User: The target is a SAM domain-containing protein from Protostomia.

Target sequence: MHVAPAAARCAEPSQWSIEEVVQHISDTDTGLGAYLDLFRRHEIDGKAFLLLNSEMMMKYMGLKLGPVLKLCNIIEKLRARLK

Starting minibinder: SGVSAEDMSVDELKDLLREMLDFIKEELPGDKDLKKKVKKAIKSDDAKILKKSFEELFKQVQKKLAAQ

Model: Every structure and binding effect described here is a model's prediction, and none should be taken as an experimental result.

User: The first variant is p.Leu16Phe + p.Glu19Thr. In the binder's first helix, Leu16 rests against target Met58, while Glu19 touches target Leu65 and hydrogen-bonds to its backbone. What happens?

Model: Predicted binding is much weaker, and the model cannot place the binder reliably. Threonine may be too short to reach that backbone, though the bulkier phenylalanine could also contribute. The starting design remains the running best.

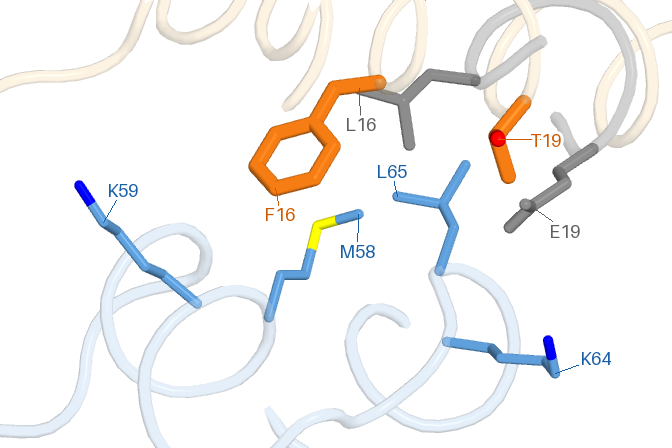
The replacements p.Leu16Phe + p.Glu19Thr near target Met58, Lys59, Lys64 and Leu65, with old side chains gray, new ones orange and target residues blue. In every panel, a dashed line is a polar contact in that particular model; the text goes by what most predictions agree on, which may be fewer bonds.

User: What about p.Gly2Pro + p.Glu19Gln? Binder Gly2, in the N-terminal loop, has no steady contact, and Glu19 holds the backbone of target Leu65.

Model: The modelled interaction gets stronger, and this becomes the running best with both replacements. Pro2 meets target Lys59, and Gln19 keeps both the hydrogen bond and the packing. Proline may stiffen the loop, while glutamine preserves glutamate's reach without its charge; either could explain the gain.

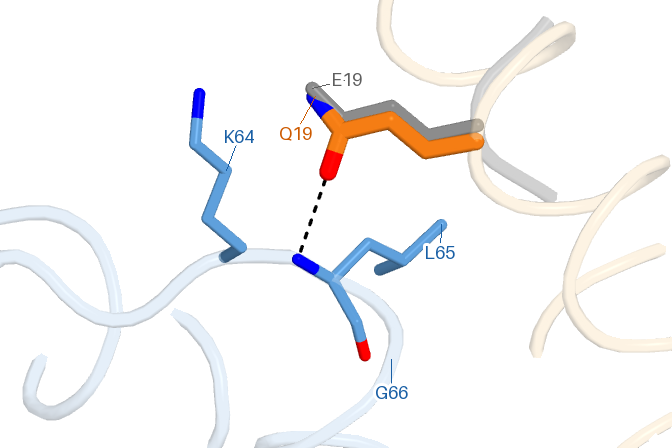
The replacement p.Glu19Gln beside target Lys64, Leu65 and Gly66.

User: Next is p.Met20Ser + p.Leu65Ser. Binder Met20 lies against target Leu65, and the binder's own Leu65, in its third helix, against target Leu69 and Asn73.

Model: By the model, this variant is far less likely to bind. No dependable bound structure emerges. Two hydrophobic side chains become small and polar at once, probably leaving the target's leucines poorly covered.

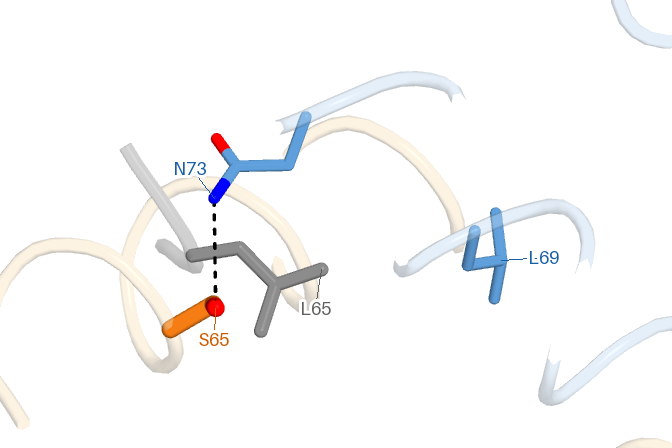
The replacement p.Leu65Ser near target Leu69 and Asn73.

User: And p.Ser1Met + p.Leu65Gly? Binder Ser1 has no lasting contact, while binder Leu65 covers target Leu69 and Asn73.

Model: The pair is predicted to be very harmful. Met1 finds no partner and Gly65 only grazes target Asn73, although binder Gln62 gains target Cys72. Glycine removes the side chain and tends to loosen helices, making it the likelier cause.

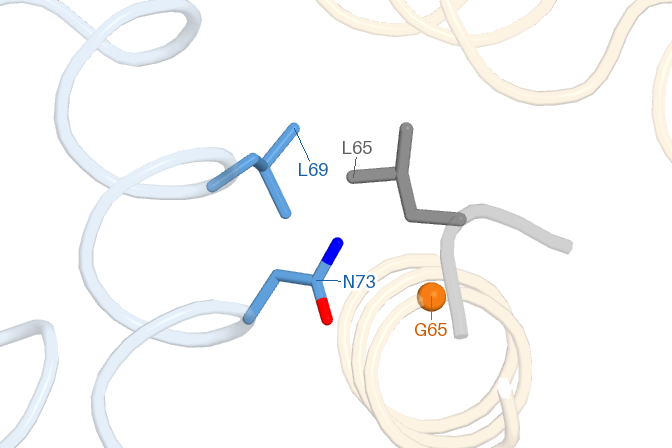
The replacement p.Leu65Gly with target Leu69 and Asn73.

User: How does p.Val3Met + p.Leu65Asn fare? Val3, in the binder's loop, brushes target Lys59; binder Leu65 again starts against target Leu69 and Asn73.

Model: Predicted binding is weaker. Met3 reaches target Ser54 and Glu55, and binder Gln62 meets target Cys72, but Asn65 only skims the leucine's former partners. A polar amide seems a poor substitute beside target Leu69.

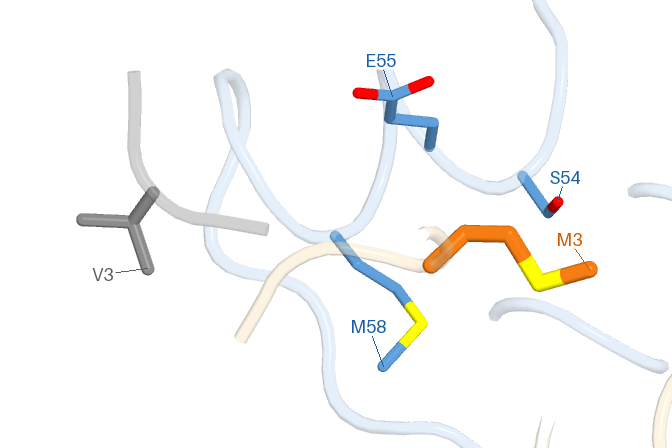
The replacement p.Val3Met near target Ser54, Glu55 and Met58, with the old binder laid onto the new pose.

User: Consider p.Val61Trp + p.Leu65His. Both binder residues lean on target Leu69 from the third helix, and position 65 also touches target Asn73.

Model: The modelled interaction gets much weaker, with no trustworthy placement of the binder. Tryptophan may crowd a space that fits valine, and histidine is more polar than leucine, but their effects cannot be separated.

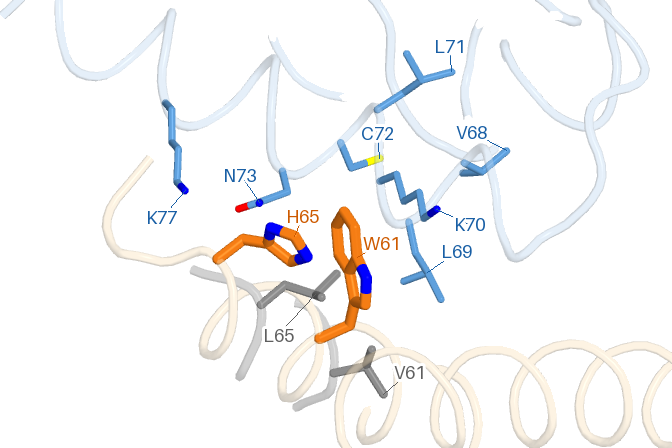
The replacements p.Val61Trp + p.Leu65His near target Leu69, Cys72 and Asn73, with the variant laid onto the earlier pose.

User: What does p.Leu16Trp + p.Leu65Ala do? In the running best, binder Leu16 lightly touches target Met58 and Leu65, and binder Leu65 sits against target Leu69 and Asn73.

Model: It is less likely to bind, by the model. The binder shifts: Trp16 lies against target Met58 and Lys59, binder Phe58 gains target Cys72, and binder Gln62 hydrogen-bonds to target Asn73. Ala65 loses target Leu69, and the new contacts apparently do not compensate.

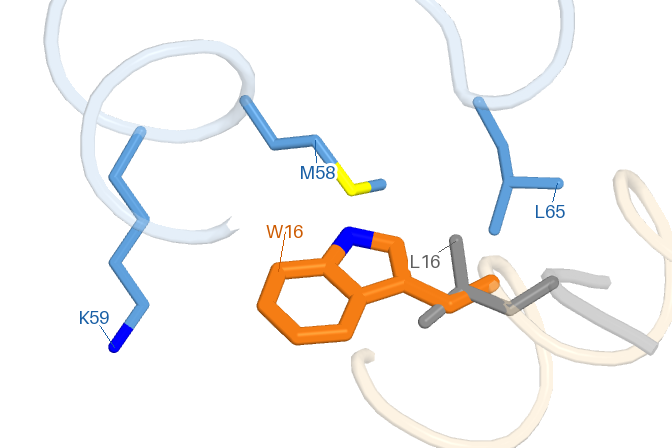
The replacement p.Leu16Trp beside target Met58, Lys59 and Leu65.

User: Now p.Phe58Ser + p.Leu65Val. Phe58, in the binder's third helix, spans target Ser54, Leu65 and Leu69; binder Leu65 meets target Leu69 and Asn73.

Model: Predicted binding is far weaker. Ser58 makes no steady contact, Val65 keeps only target Asn73, and binder Val61 also loses target Leu69. Shrinking both side chains probably hollows out the hydrophobic center of the interface.

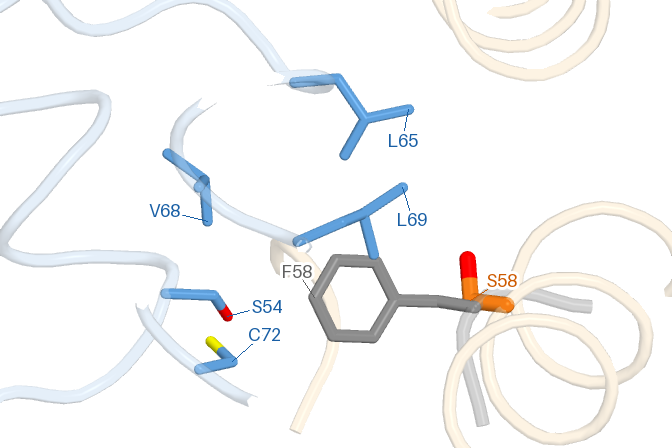
The replacement p.Phe58Ser among target Ser54, Leu65, Val68, Leu69 and Cys72.

User: What about p.Val3Ala + p.Phe23Leu? Binder Val3 grazes target Lys59, and Phe23, in the first helix, covers target Gly66, Leu69 and Lys70.

Model: The modelled interaction gets weaker. Ala3 still grazes target Lys59, but Leu23 holds only target Gly66. Binder Glu27 stops leaning on target Lys70, and binder Leu65 leaves target Asn73. Binder Phe58 and Gln62 gain contacts, yet the reduced coverage seems to matter more.

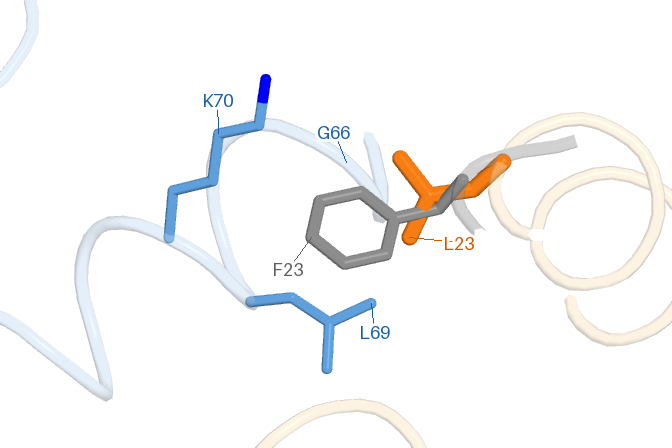
The replacement p.Phe23Leu facing target Gly66, Leu69 and Lys70.

User: And p.Leu16Tyr + p.Phe23Tyr? Binder Leu16 skims target Met58 and Leu65, while Phe23 lies across target Gly66, Leu69 and Lys70.

Model: This combination is predicted to be harmful. The binder moves, putting Tyr16 on target Met58 and Tyr23 on target Leu65, Gly66 and Leu69. Binder Glu12 gains a salt bridge to target Lys59, but binder Glu27 loses its bridge to target Lys70. The larger side chains may force a poorer fit.

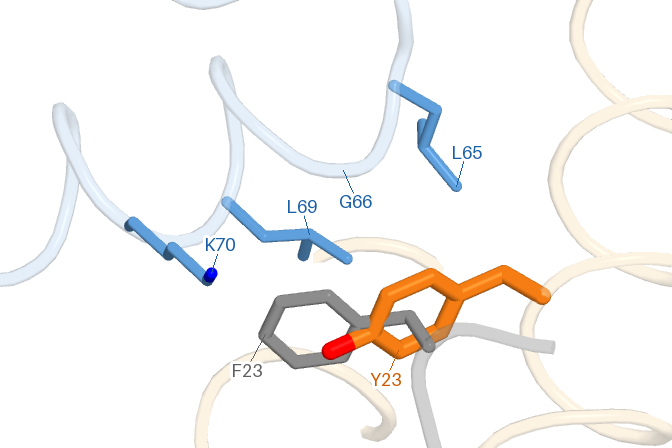
The replacement p.Phe23Tyr with target Leu65, Gly66, Leu69 and Lys70.

User: How about p.Gln19Glu + p.Leu65Phe? Binder Gln19 touches target Leu65 and bonds to its backbone; binder Leu65 contacts target Leu69 and Asn73.

Model: Predicted binding is essentially unchanged, so the running best stays. Glu19 keeps the same contacts, and Phe65 rests on target Lys70 and Asn73. Position 65 seems to tolerate another large hydrophobic residue, though the two effects could offset each other.

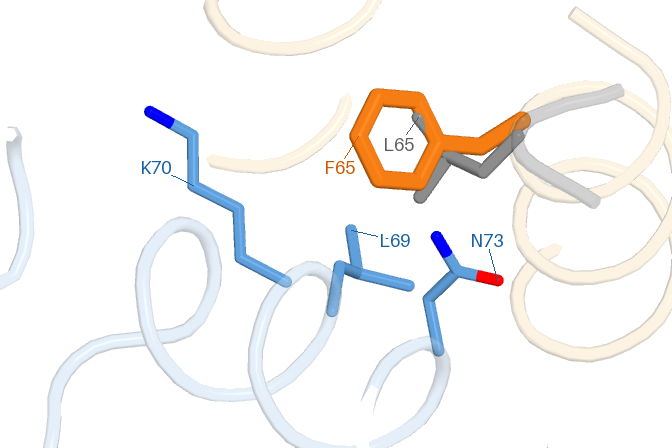
The replacement p.Leu65Phe near target Leu69, Lys70 and Asn73.

User: Next comes p.Phe54Met + p.Ala66Val, both in the binder's third helix. Phe54 presses on target Leu65, and Ala66 just reaches target Asn73 and Lys77.

Model: The model makes this variant less likely to bind. Met54 has no steady contact, and Val66 adds only a light touch on target Glu76. Flexible methionine probably covers target Leu65 less well than a rigid ring.

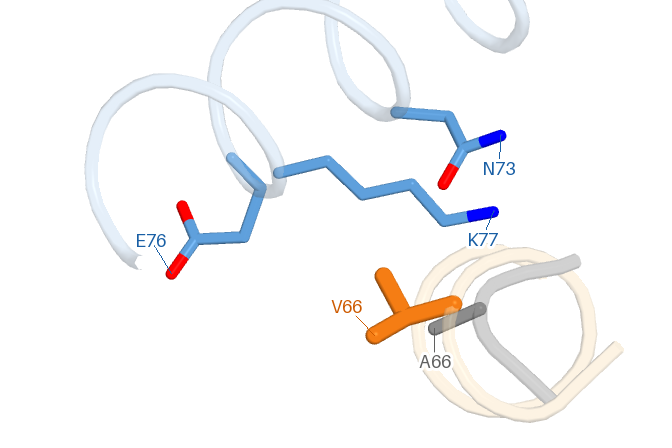
The replacement p.Ala66Val beside target Asn73, Glu76 and Lys77.

User: What happens with p.Val3Tyr + p.Phe58Leu? Binder Val3 brushes target Lys59, and binder Phe58 bridges target Ser54, Leu65 and Leu69.

Model: Predicted binding is weaker. Tyr3 finds no stable partner, and Leu58 retains only target Leu69. Leucine is hydrophobic but appears too small to span the surface that phenylalanine covers.

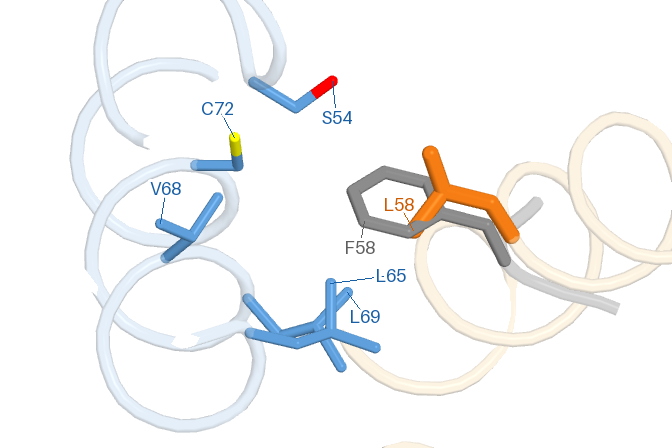
The replacement p.Phe58Leu among target Ser54, Leu65, Val68, Leu69 and Cys72.

User: And p.Val3Pro + p.Phe23Leu? Binder Val3 has its faint contact with target Lys59, and Phe23 covers target Gly66, Leu69 and Lys70.

Model: The modelled interaction gets stronger, and both replacements enter the running best. Pro3 settles on target Ser54 and Met58, while binder Ser1 and Ser4 form backbone hydrogen bonds with target Ser54 and Glu55, respectively. Leu23 keeps all of phenylalanine's partners. Binder Gln19 gains target Lys64, though binder Leu65 loses target Asn73.

This variant differs from p.Val3Ala + p.Phe23Leu only at position 3, so proline makes the difference between them, plausibly by holding the loop in a shape that fits the target. Whether Leu23 itself helps is unresolved.

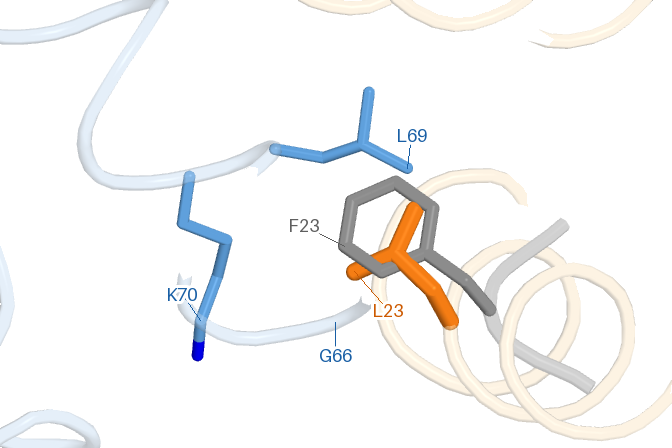
The replacement p.Phe23Leu against target Gly66, Leu69 and Lys70.

User: From that design, what does p.Leu16Trp + p.Leu23Asn do? Binder Leu16 grazes target Met58 and Leu65; Leu23 rests on target Gly66, Leu69 and Lys70.

Model: The pair is predicted to be harmful. Trp16 contacts target Met58, Lys64 and Leu65, but Asn23 only skims target Gly66 and Leu69, and binder Glu26 loses a salt bridge to target Lys70. Position 23 probably needs a nonpolar surface.

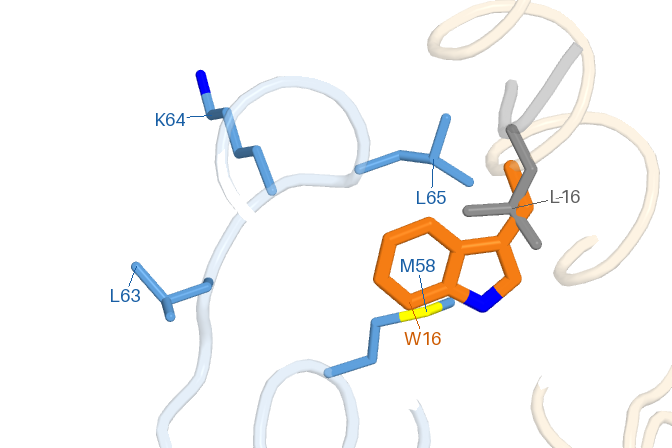
The replacement p.Leu16Trp near target Met58, Leu63, Lys64 and Leu65.

User: Consider p.Leu65Val + p.Gln68Arg. Binder Leu65 touches target Leu69, and the binder's C-terminal Gln68 brushes target Lys77.

Model: The modelled interaction gets weaker. Val65 keeps target Leu69, Arg68 has no steady contact, and binder Gln62 gains hydrogen bonds to target Asn73. However, binder Leu23 and Glu26 lose target Lys70, and binder Ser4 loses target Glu55. The shorter valine may alter how the binder sits, or target Lys77 may repel arginine.

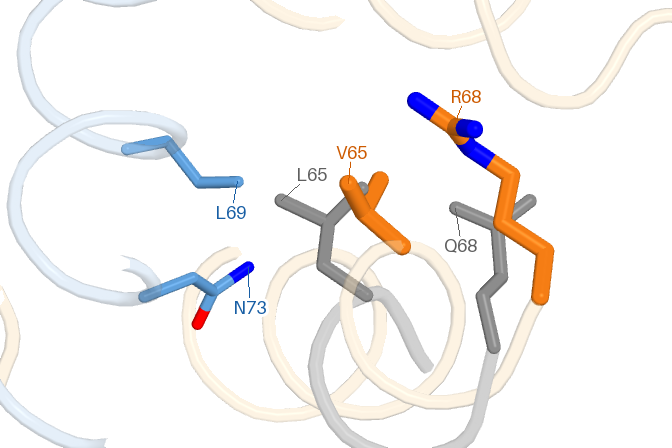
The replacements p.Leu65Val + p.Gln68Arg, with target Leu69 and Asn73.

User: What about p.Pro2Gly + p.Gln19Ala? Binder Pro2 lightly touches target Ser54, while Gln19 lies against target Lys64 and Leu65 and bonds to the latter's backbone.

Model: This variant is much less likely to bind, by the model, which finds no convincing arrangement for it. Alanine's side chain cannot make the hydrogen bond, and glycine may loosen the loop as well.

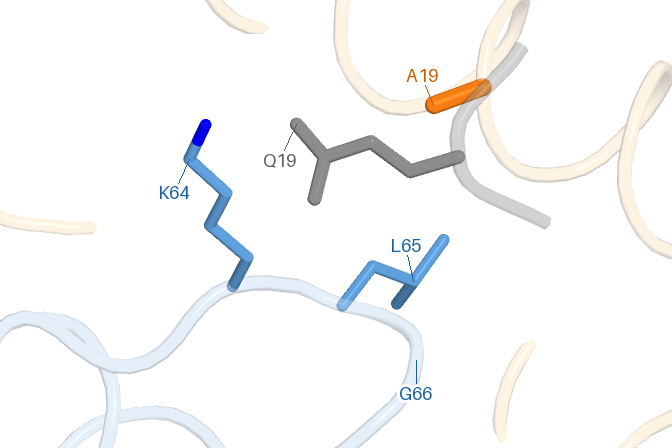
The replacement p.Gln19Ala beside target Lys64, Leu65 and Gly66.

User: And p.Gln19Asp + p.Met20Gln? Both binder residues contact target Leu65, with Gln19 also holding its backbone and touching target Lys64.

Model: Predicted binding is far weaker, and the binder's position is uncertain. Aspartate is a carbon shorter than glutamine or glutamate and may miss the backbone, while Gln20 would put a polar group against a leucine.

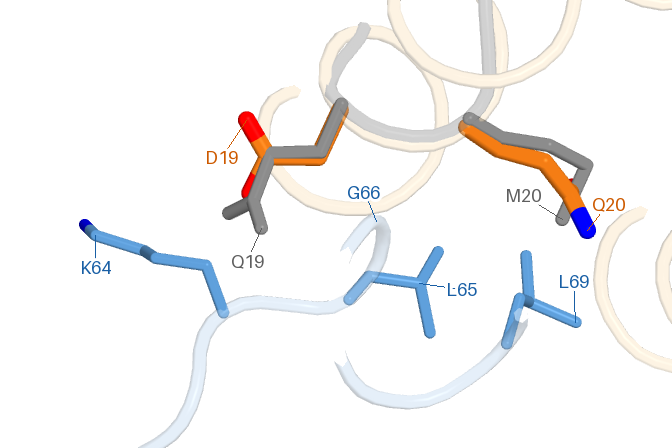
The replacements p.Gln19Asp + p.Met20Gln near target Lys64, Leu65, Gly66 and Leu69, with the variant laid onto the earlier pose.

User: Which design is best overall, and what does this target want?

Model: The best carries p.Gly2Pro + p.Val3Pro + p.Glu19Gln + p.Phe23Leu. Its predicted binding is much stronger than the starting design's, and its interface is modelled with confidence.

Final sequence: SPPSAEDMSVDELKDLLRQMLDLIKEELPGDKDLKKKVKKAIKSDDAKILKKSFEELFKQVQKKLAAQ

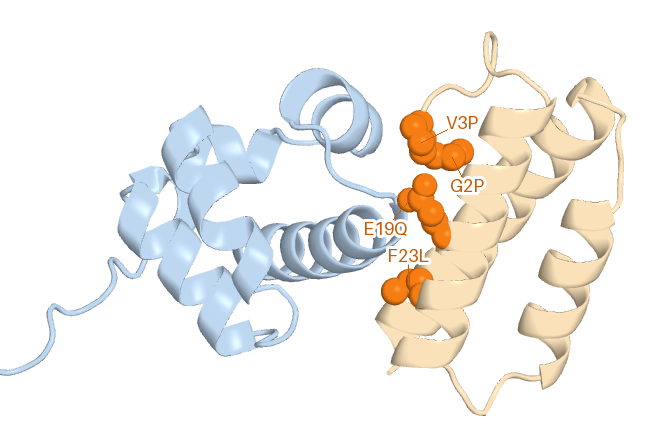
The whole final complex, with the target pale blue, the binder pale orange and side chains that differ from the start as orange spheres.

The predictions favor hydrophobic cover over target Leu65 and Leu69. On the binder, that means methionine at 20, leucine or phenylalanine at 23, phenylalanine at 54 and 58, compact valine at 61, and leucine or perhaps phenylalanine at 65.

Around this core, they favor glutamine or glutamate at binder position 19, long enough to reach the backbone of target Leu65. Binder Glu26 and Glu27 form salt bridges with target Lys70, although Glu27 also sits near the like-charged target Asp29. Proline at binder position 3, following Pro2, suits the surface around target Ser54, Glu55 and Met58.

Because every variant pairs replacements, most single-position preferences remain inferences. With that caution, the predictions argue against aromatic residues at binder position 16, short side chains at 19, a bulky one at 61, and small or polar residues at 20, 23, 58 and 65.